Mutations in an antibody Fv directed at glutaredoxin

The antibody covered a largely helical surface of glutaredoxin, a small thiol-disulfide oxidoreductase, and reached onto an adjoining strand and loops. No experimental measurements were used; all structures and binding effects are computational predictions.

Target sequence: MTFVVYSKDGCPYCTKVEQVLKLAELKHVIYKLDTDYTRQEFYEKFGRGSTFPKVTCDDKTIGGCTETVQYLRENKLV

Starting antibody: VH: QVQLVQSGAEVKKPGSSVKVSCKASGYLSEFDDISWVRQAPGQGLEYLGIILFFIDLTNYNEKFKGRVTITADKSTSTAYMELSSLRSEDTAVYYCARTELDDTGNPTAFDVWGQGTMVTVSS VL: DVVMTQSPLSLPVTLGQPASISCRSSQSLLDSNGYTLLYWFQQRPGQSPRRLIYKVSNRDSGVPDRFSGSGSGTDFTLKISRVEAEDVGVYYCMQDVRVPYTFGQGTKLEIK

Co-folded model of the target and the binder:
Amino acid sequence: MTFVVYSKDGCPYCTKVEQVLKLAELKHVIYKLDTDYTRQEFYEKFGRGSTFPKVTCDDKTIGGCTETVQYLRENKLV
Amino acid sequence: QVQLVQSGAEVKKPGSSVKVSCKASGYLSEFDDISWVRQAPGQGLEYLGIILFFIDLTNYNEKFKGRVTITADKSTSTAYMELSSLRSEDTAVYYCARTELDDTGNPTAFDVWGQGTMVTVSS
Amino acid sequence: DVVMTQSPLSLPVTLGQPASISCRSSQSLLDSNGYTLLYWFQQRPGQSPRRLIYKVSNRDSGVPDRFSGSGSGTDFTLKISRVEAEDVGVYYCMQDVRVPYTFGQGTKLEIK
């Protein structure tokens, strides 16, 4: 099971969810806006008006920071 | 600036528990975290665990898993560390330390430390 | 666990002379965001630890510029260009790239 974080610089919630995945010792990859993907690609994938971060698990969208923490708790991964 | 103020020294018998508090004075961001580190007399530093105030999530050094509990009260900006089933080897100074997010949103570990709490375990 | 190994463990230095402390990690300290998560702390006798350097080479506010950090990968160095009497204490490197966070054994700096 692999998590992907669609992140950007200067984003405290991005940093926090990345920290949560590190502390939970969960396999994850971090993609950075304008390094690994464009804002257009972000909106095409997650929908217009989407906010940062977005987290996927095995290519299924979980949501932002709050939704990811809830997902981890519900699945007893934290 | 933030200061971390810890509760006073404790003398405990083997088999008992100790709970140390760490109160932040000044402003503490909801994204700041509190870690606990101990130092036995004449020895180095040893990480016990961390609590993320934002989501009340903990991580413990597996060496202490089952004996250490870290909690927080966000309304008072206070973290607590409780160590149970105390042994003489647990005699140490216990420190709390903050991890903050800098101006760019990146974490920097242990930028502020508490004054330390001596816990002595003896019969 | 990431093992942090310091050298030397005891460092007697003549006042005004340079000092150099080595720290080696058992694994790369490079995180997923491209930062190297290596820190240096100073503990003066009878005091709490104080952070000197974060992320290899960034000096904290109020830390004299005679302190400098360098390194990459698994090999890191703390240098003091001119040791002063107030520099007496124990120096620790630390990583927070993986849990549990780990410290080196400490280097005790003393004035000869």
């Amino acid at each position: 099971m692999t998590f992907v974080v669609y992140s950007k610089d200067g984003c405290p919630y991005c940093t926090k969810v990345e920290q949560v995945l590190k502390l939970a010792e969960l396999k994850h990859v971090i993609y950075k806006l304008d390094t690994d993907y464009t804002r257009q690609e972000f909106y095409e994938k997650f929908g217009r008006g989407s906010t940062f971060p977005k987290v996927t698990c095995d290519d299924k969208t979980i949501g932002g920071c709050t939704e990811t923490v809830q997902y981890l708790r519900e699945n007893k991964l934290v | 600036q933030v200061q971390l103020v810890q509760s006073g020294a404790e003398v405990k018998k083997p088999g008992s528990s100790v709970k140390v508090s760490c109160k932040a004075s000044g402003y503490l961001s909801e994204f700041d975290d509190i870690s606990w580190v101990r130092q036995a007399p004449g020895q180095g530093l040893e990480y016990l665990g961390i609590i993320l105030f934002f989501i009340d999530l903990t991580n413990y050094n597996e060496k202490f898993k089952g004996r250490v509990t870290i909690t927080a009260d966000k309304s008072t900006s206070t973290a607590y560390m409780e160590l149970s089933s105390l042994r003489s080897e647990d005699t140490a100074v216990y420190y709390c330390a903050r991890t903050e997010l800098d101006d760019t949103g990146n974490p920097t570990a242990f930028d502020v430390w508490g004054q330390g709490t001596m816990v002595t375990v003896s019969s | 666990d990431v093992v942090m190994t310091q050298s030397p463990l005891s460092l007697p230095v003549t006042l005004g002379q340079p000092a150099s402390i080595s720290c080696r990690s058992s694994q790369s300290l490079l995180d997923s965001n491209g930062y190297t998560l290596l820190y240096w702390f100073q503990q003066r006798p009878g005091q709490s630890p104080r952070r000197l350097i974060y992320k290899v080479s960034n000096r904290d506010s109020g830390v004299p510029d005679r302190f400098s950090g360098s390194g990459s990968g698994t090999d890191f160095t703390l240098k003091i260009s001119r040791v002063e009497a107030e520099d007496v204490g124990v120096y620790y490197c630390m990583q927070d790239v993986r849990v549990p966070y780990t410290f080196g054994q400490g280097t005790k700096l003393e004035i000869k």

Residues are numbered sequentially along each chain, not by an antibody convention. In the starting model, heavy-chain CDR-H1 lay over target Pro12, Tyr13, Lys16 and Gln19. CDR-H2 extended across the nonpolar target residues Val20, Leu23, Val69 and Val78, and CDR-H3 met target Pro12 and Thr15. The light chain faced target Glu18, Lys22, Glu25, Ile30 and Lys32. Each round was compared with the reference, the best design up to that point.

1. Heavy-chain Phe31Asp with Ile55Asp was called far worse than the starting antibody in predicted binding. Phe31 had rested against target Pro12, Tyr13 and Lys16, whereas aspartate kept only the backbone hydrogen bond to Lys16. Heavy-chain Asp55 retained the contact with target Val69 and the backbone bond to target Arg73. Losing the aromatic ring and placing a charge beside a valine were both plausible costs, but could not be separated. Neither mutation was kept.

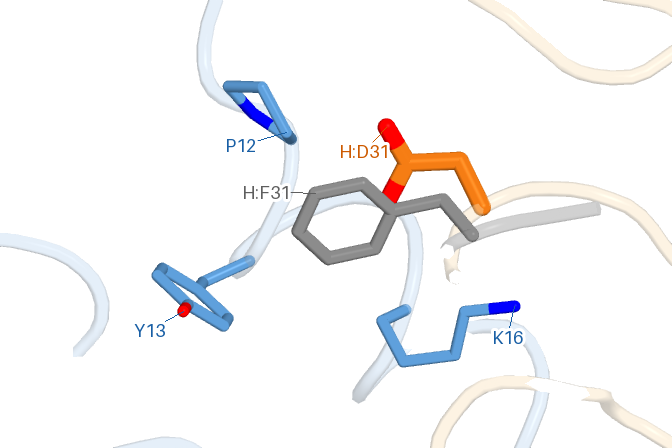
Heavy-chain Phe31Asp with target Pro12, Tyr13 and Lys16, showing the old side chain in gray, the new one in orange and target residues in blue. Throughout, dashed lines are the polar contacts of just the one model drawn; the discussion ignores those that don't recur across predictions.

2. In the heavy-chain Thr104Gly variant, predicted recognition of the target was about equal to that of the reference. Threonine and glycine both only grazed target Gly10, suggesting that this CDR-H3 side chain contributed little. Threonine stayed.

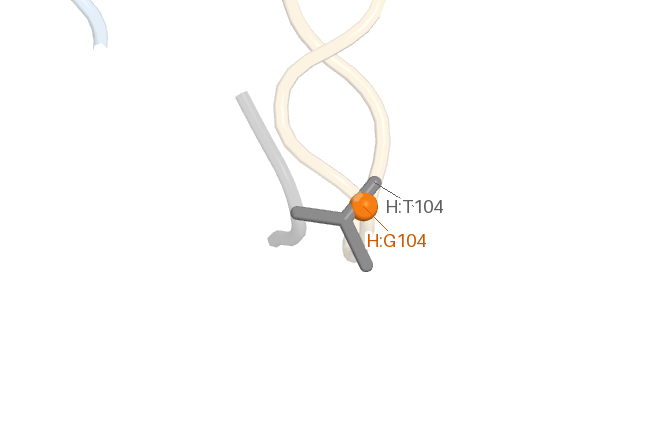
Heavy-chain Thr104Gly, with no target residue near enough to be drawn.

3. According to the prediction, the heavy-chain Asp33His and Thr104His variant bound worse than the reference. Asp33 had formed a salt bridge with target Lys16 and a hydrogen bond to target Gln19; histidine merely leaned against Gln19. Heavy-chain Glu30 picked up target Lys16 and Tyr13, but other nearby contacts were lost. Since heavy-chain His104 remained peripheral, removal of the carboxylate was the likelier cause. The reference was unchanged.

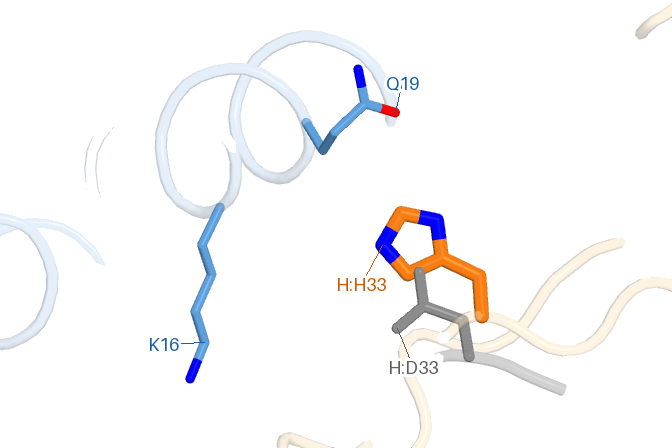
Heavy-chain Asp33His with target Lys16 and Gln19.

4. Heavy-chain Asn106Arg had essentially no predicted effect on binding. Asparagine had only brushed target Thr15. Arginine reached target Glu18 to form a salt bridge, but also approached the positive charge of target Lys32, so attraction and repulsion may have offset each other. The mutation was not adopted.

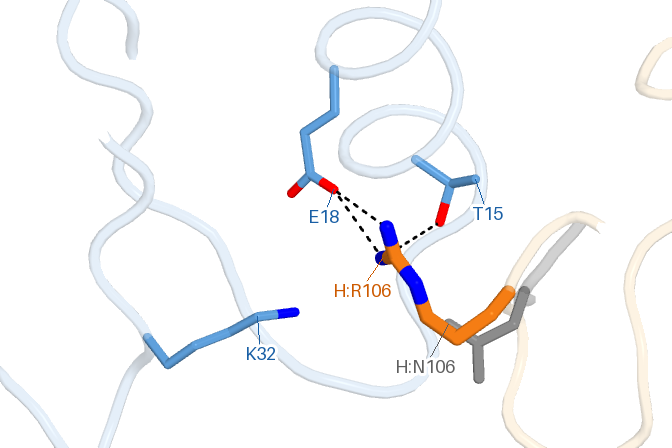
Heavy-chain Asn106Arg with target Thr15, Glu18 and Lys32.

5. For heavy-chain Leu57Ile with Gly105Asn, the computed binding verdict was favorable. Ile57 kept leucine's contacts with target Val20 and Val78 and added Val69, suggesting that its branching suited this nonpolar patch. Asn105 preserved glycine's backbone hydrogen bond to target Thr15, settled against target Gly10 and Pro12, and hydrogen-bonded to the Gly10 backbone. Either mutation could have supplied the gain, and both entered the reference.

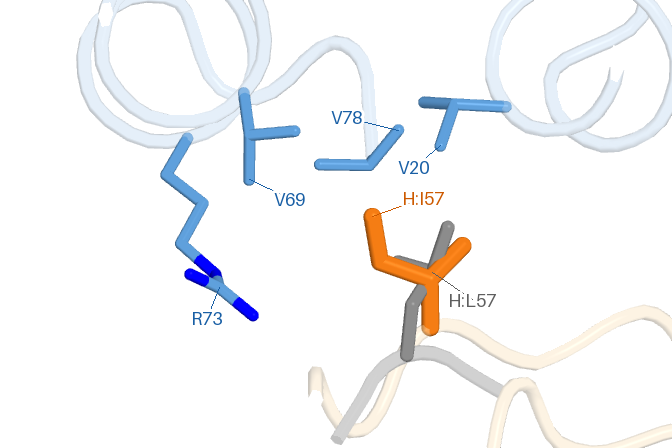
Heavy-chain Leu57Ile with target Val20, Val69, Arg73 and Val78.

6. The heavy-chain Leu52Phe variant's modelled grip on the target was looser than the reference's. Leucine had touched target Val20 and Leu23, and phenylalanine kept both while also reaching target Lys16 and Gln19. The broader contact did not explain the decline, although the rigid ring may have fitted less comfortably. Leucine was retained.

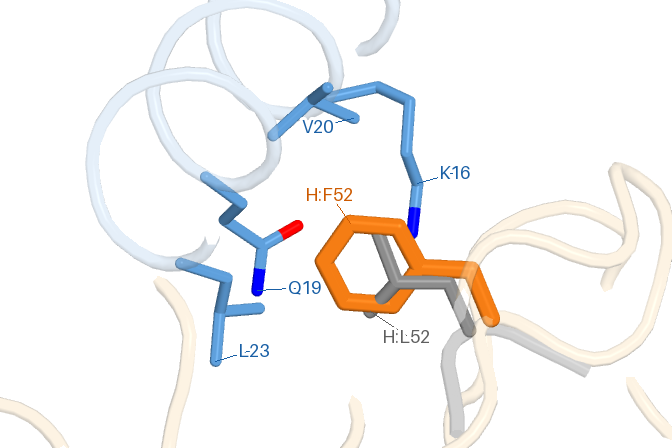
Heavy-chain Leu52Phe with target Lys16, Gln19, Val20 and Leu23.

7. For heavy-chain Leu52Asp with Leu101Phe, the computed call was far worse binding. Asp52 gained a salt bridge with target Lys16 but abandoned target Val20 and Leu23. Phe101 left target Pro12 for Thr15, Lys16 and Gln19, and heavy-chain Ile57 lost target Val69. The new charge pair may have been poor compensation for the lost nonpolar contacts, though the larger ring could also have contributed. Both mutations were discarded.

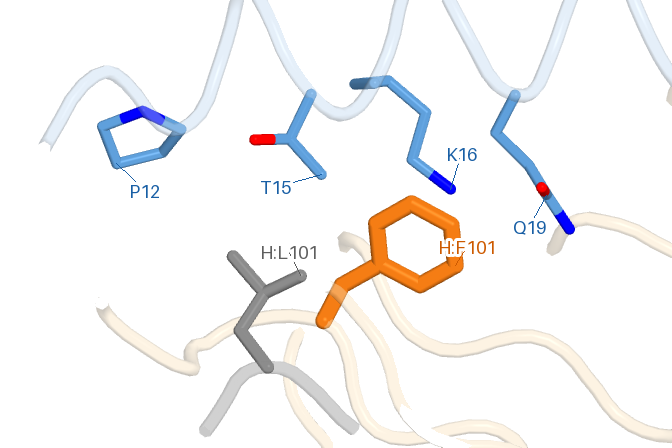
Heavy-chain Leu101Phe with target Pro12, Thr15, Lys16 and Gln19.

8. In the heavy-chain Ile57Arg variant, predicted recognition was far poorer than in the reference. Isoleucine had nestled among target Val20, Val69 and Val78. Arginine could not be placed reliably, so its contacts were unknown, but a long, charged side chain would be expected to suit a cluster of valines poorly. Isoleucine remained.

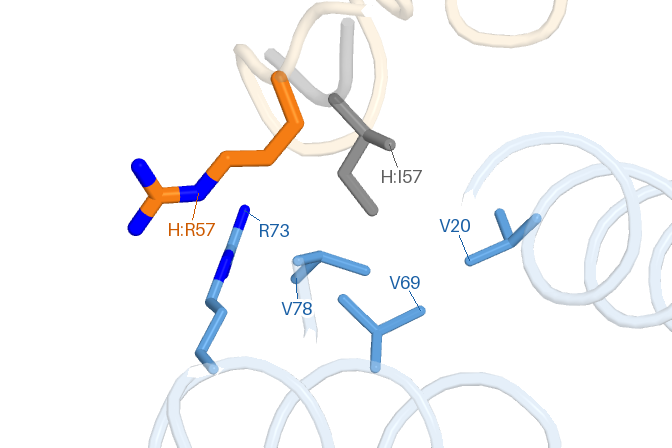
Heavy-chain Ile57Arg with target Val20, Val69, Arg73 and Val78.

9. The heavy-chain Phe54Leu and Pro107Leu variant was predicted to bind better than the reference. Phe54 no longer had a stable target contact in that reference, whereas Leu54 lay against target Tyr13 and Lys16. Leu107 covered target Thr15 and Gln19 as proline had, and heavy-chain Leu52 regained target Gln19. A better-seated CDR-H2 was one plausible explanation, but replacing proline could also have helped CDR-H3 settle. Both mutations were carried forward.

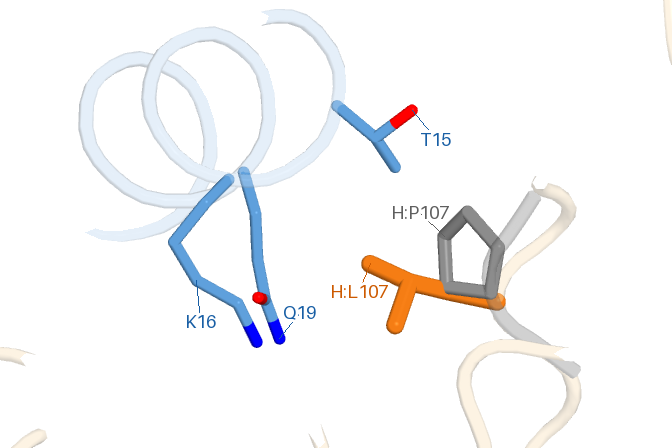
Heavy-chain Pro107Leu with target Thr15, Lys16 and Gln19.

10. Heavy-chain Asp33Thr with Leu101Val was strongly unfavorable for predicted binding. Threonine lost the salt bridge to target Lys16 and the hydrogen bond to target Gln19. The shorter valine no longer held target Pro12 and Thr15, and heavy-chain Leu54 came away from target Tyr13 and Lys16. The result agreed with round 3 in suggesting a role for the aspartate, although both mutations removed contacts. Neither was kept.

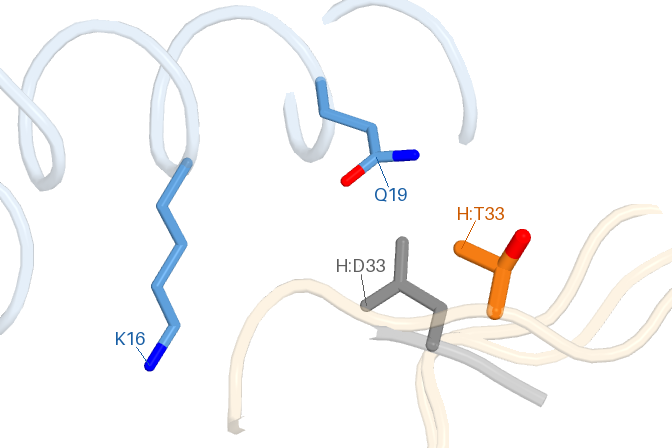
Heavy-chain Asp33Thr with target Lys16 and Gln19.

11. For heavy-chain Asn106Arg, now made in the updated reference, the predicted binding verdict was neutral. Neither side chain engaged the target consistently, and the salt bridge to target Glu18 seen in round 4 did not recur. The position appeared to matter little in either background, and asparagine stayed.

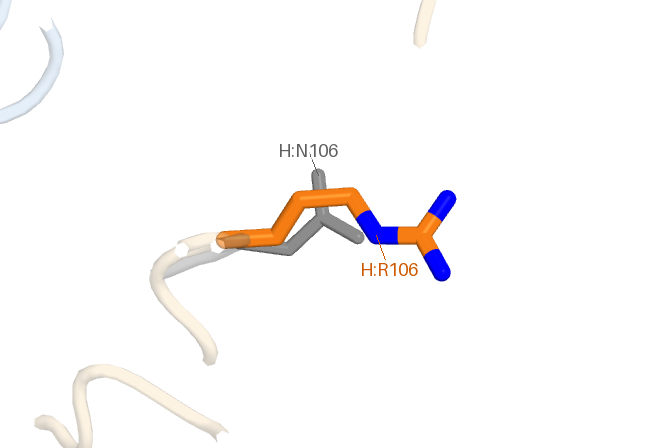
Heavy-chain Asn106Arg, with no target residue within drawing distance.

12. The heavy-chain Ile55Asn variant's predicted grip was tighter than the reference's. Asparagine kept the contact with target Val69 and the backbone hydrogen bond to target Arg73. It gave up target Val20, which heavy-chain Ile57 contacted instead, while heavy-chain Asp56 lost its backbone bond to target Arg73. These contacts did not clearly explain the gain; a compact, neutral residue may have let its neighbors seat better. The variant became the reference.

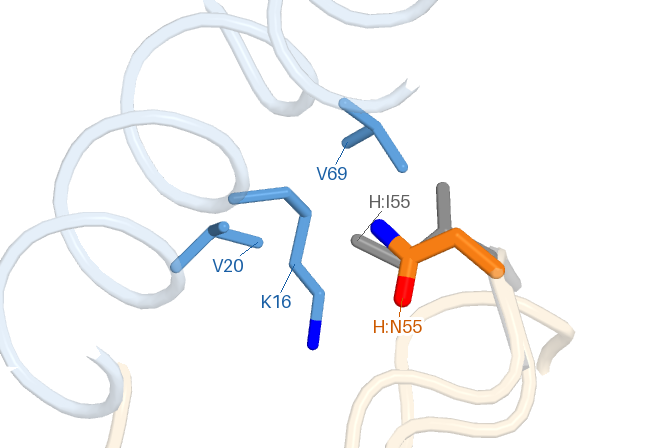
Heavy-chain Ile55Asn with target Lys16, Val20 and Val69.

13. Heavy-chain Thr104Gly with Asn105Gly was called about the same as the reference in predicted binding. Position 104 stayed at the margin of the interface. Gly105 lost asparagine's contact with target Gly10 but still hydrogen-bonded to target Thr15 through its backbone. The asparagine side chain thus seemed dispensable in this background. The reference was left as it was.

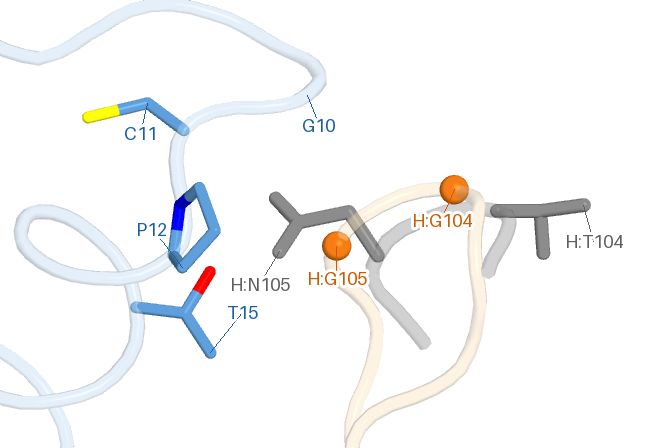
Heavy-chain Asn105Gly and Thr104Gly with target Gly10, Cys11, Pro12 and Thr15.

14. In the heavy-chain Asn55Arg and Asn105Gln variant, computed recognition was far poorer than in the reference. Arg55 exchanged the contact with target Val69 for a hydrogen bond to target Thr66, and heavy-chain Leu52, Leu54 and Ile57 lost target Lys16, Tyr13 and Val78, respectively. Gln105 still met target Gly10 and Thr15 and added Pro12. A bulky cation near target Arg73 may have unsettled CDR-H2, though its effect was not isolated. Both mutations were dropped.

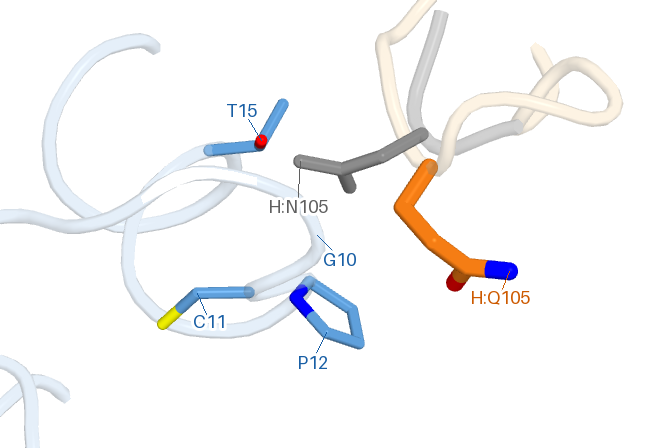
Heavy-chain Asn105Gln with target Gly10, Cys11, Pro12 and Thr15.

15. According to the prediction, the variant combining heavy-chain Leu54Ser with light-chain Val99Thr bound worse than the reference. Leucine had covered target Tyr13 and Lys16, whereas the small, polar serine scarcely reached Lys16. Threonine converted valine's contact with target Glu25 into a hydrogen bond. Any benefit from that bond was probably outweighed by the lost heavy-chain packing. The reference stood.

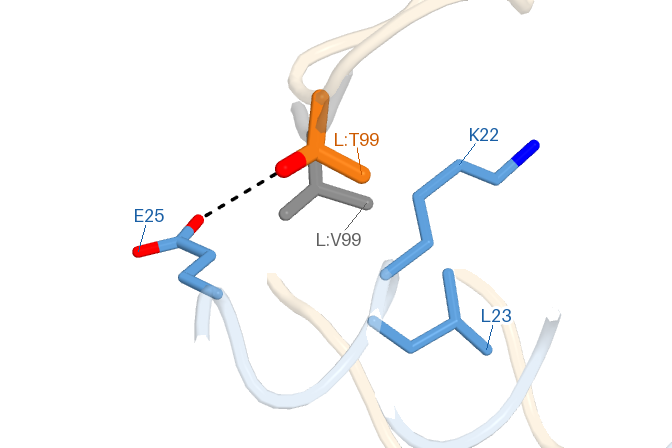
Light-chain Val99Thr with target Lys22, Leu23 and Glu25.

16. Heavy-chain Ile57Gln with Asn105Tyr was unfavorable for modelled binding. Glutamine stayed against target Val20 and Val78 and hydrogen-bonded to the Val20 backbone, but lost Val69. Tyrosine lay on target Gly10 and Pro12 with a backbone bond to Thr15, while heavy-chain Leu52 and Leu54 lost target Lys16 and Tyr13, respectively. A polar group among the valines was a plausible cost, in line with round 8, although the tyrosine could not be excluded. Neither mutation was adopted.

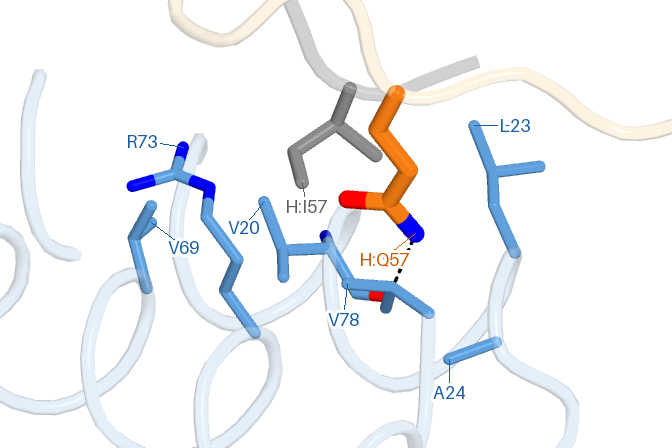
Heavy-chain Ile57Gln with target Val20, Leu23, Ala24, Val69, Arg73 and Val78.

The best design overall was the reference established in round 12. It carried heavy-chain Phe54Leu, Ile55Asn, Leu57Ile, Gly105Asn and Pro107Leu with an unchanged light chain. It was predicted to bind far better than the starting antibody, and its interface was modelled with confidence.

Final antibody: VH: QVQLVQSGAEVKKPGSSVKVSCKASGYLSEFDDISWVRQAPGQGLEYLGIILFLNDITNYNEKFKGRVTITADKSTSTAYMELSSLRSEDTAVYYCARTELDDTNNLTAFDVWGQGTMVTVSS VL: DVVMTQSPLSLPVTLGQPASISCRSSQSLLDSNGYTLLYWFQQRPGQSPRRLIYKVSNRDSGVPDRFSGSGSGTDFTLKISRVEAEDVGVYYCMQDVRVPYTFGQGTKLEIK

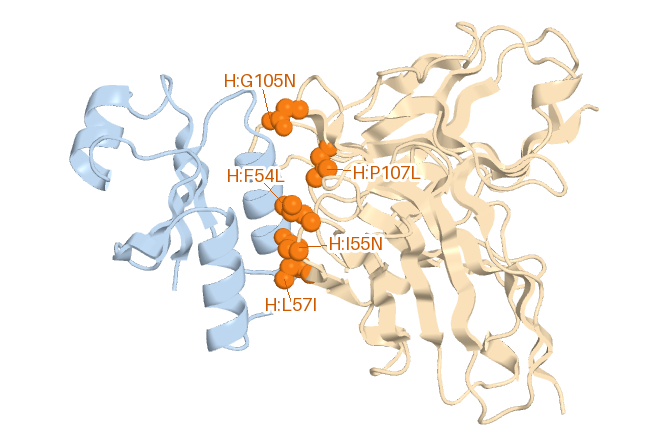
The whole final complex, with the target in pale blue, the antibody in pale orange and side chains that differ from the start as orange spheres.

Against this target, the predictions favored medium-sized aliphatic side chains in heavy-chain CDR-H2: Ile57 on target Val20, Val69 and Val78, Leu52 on target Lys16, Gln19 and Leu23, and Leu54 on target Tyr13 and Lys16. Beside them, neutral asparagine was preferred to isoleucine at heavy-chain position 55. The favored designs also paired heavy-chain Asp33 with target Lys16 and Gln19, and covered the helical surface from target Pro12 to Gln19 with heavy-chain Phe31, Leu101 and Leu107. Support for positions 31, 33, 54, 101 and 107 came only from paired mutations. The heavy-chain side chains at 104 to 106 appeared less important, and the light-chain contacts went largely untested.

The predictions argued most directly against arginine at heavy-chain position 57 and phenylalanine at 52. With less certainty, they disfavored a charge at heavy-chain 52 or 55, a polar side chain at 31, 54 or 57, and replacement of Asp33 or Leu101. Overall, they favored preserving well-fitted nonpolar contacts and the existing salt bridge to target Lys16 over trading them for new hydrogen bonds or charge pairs.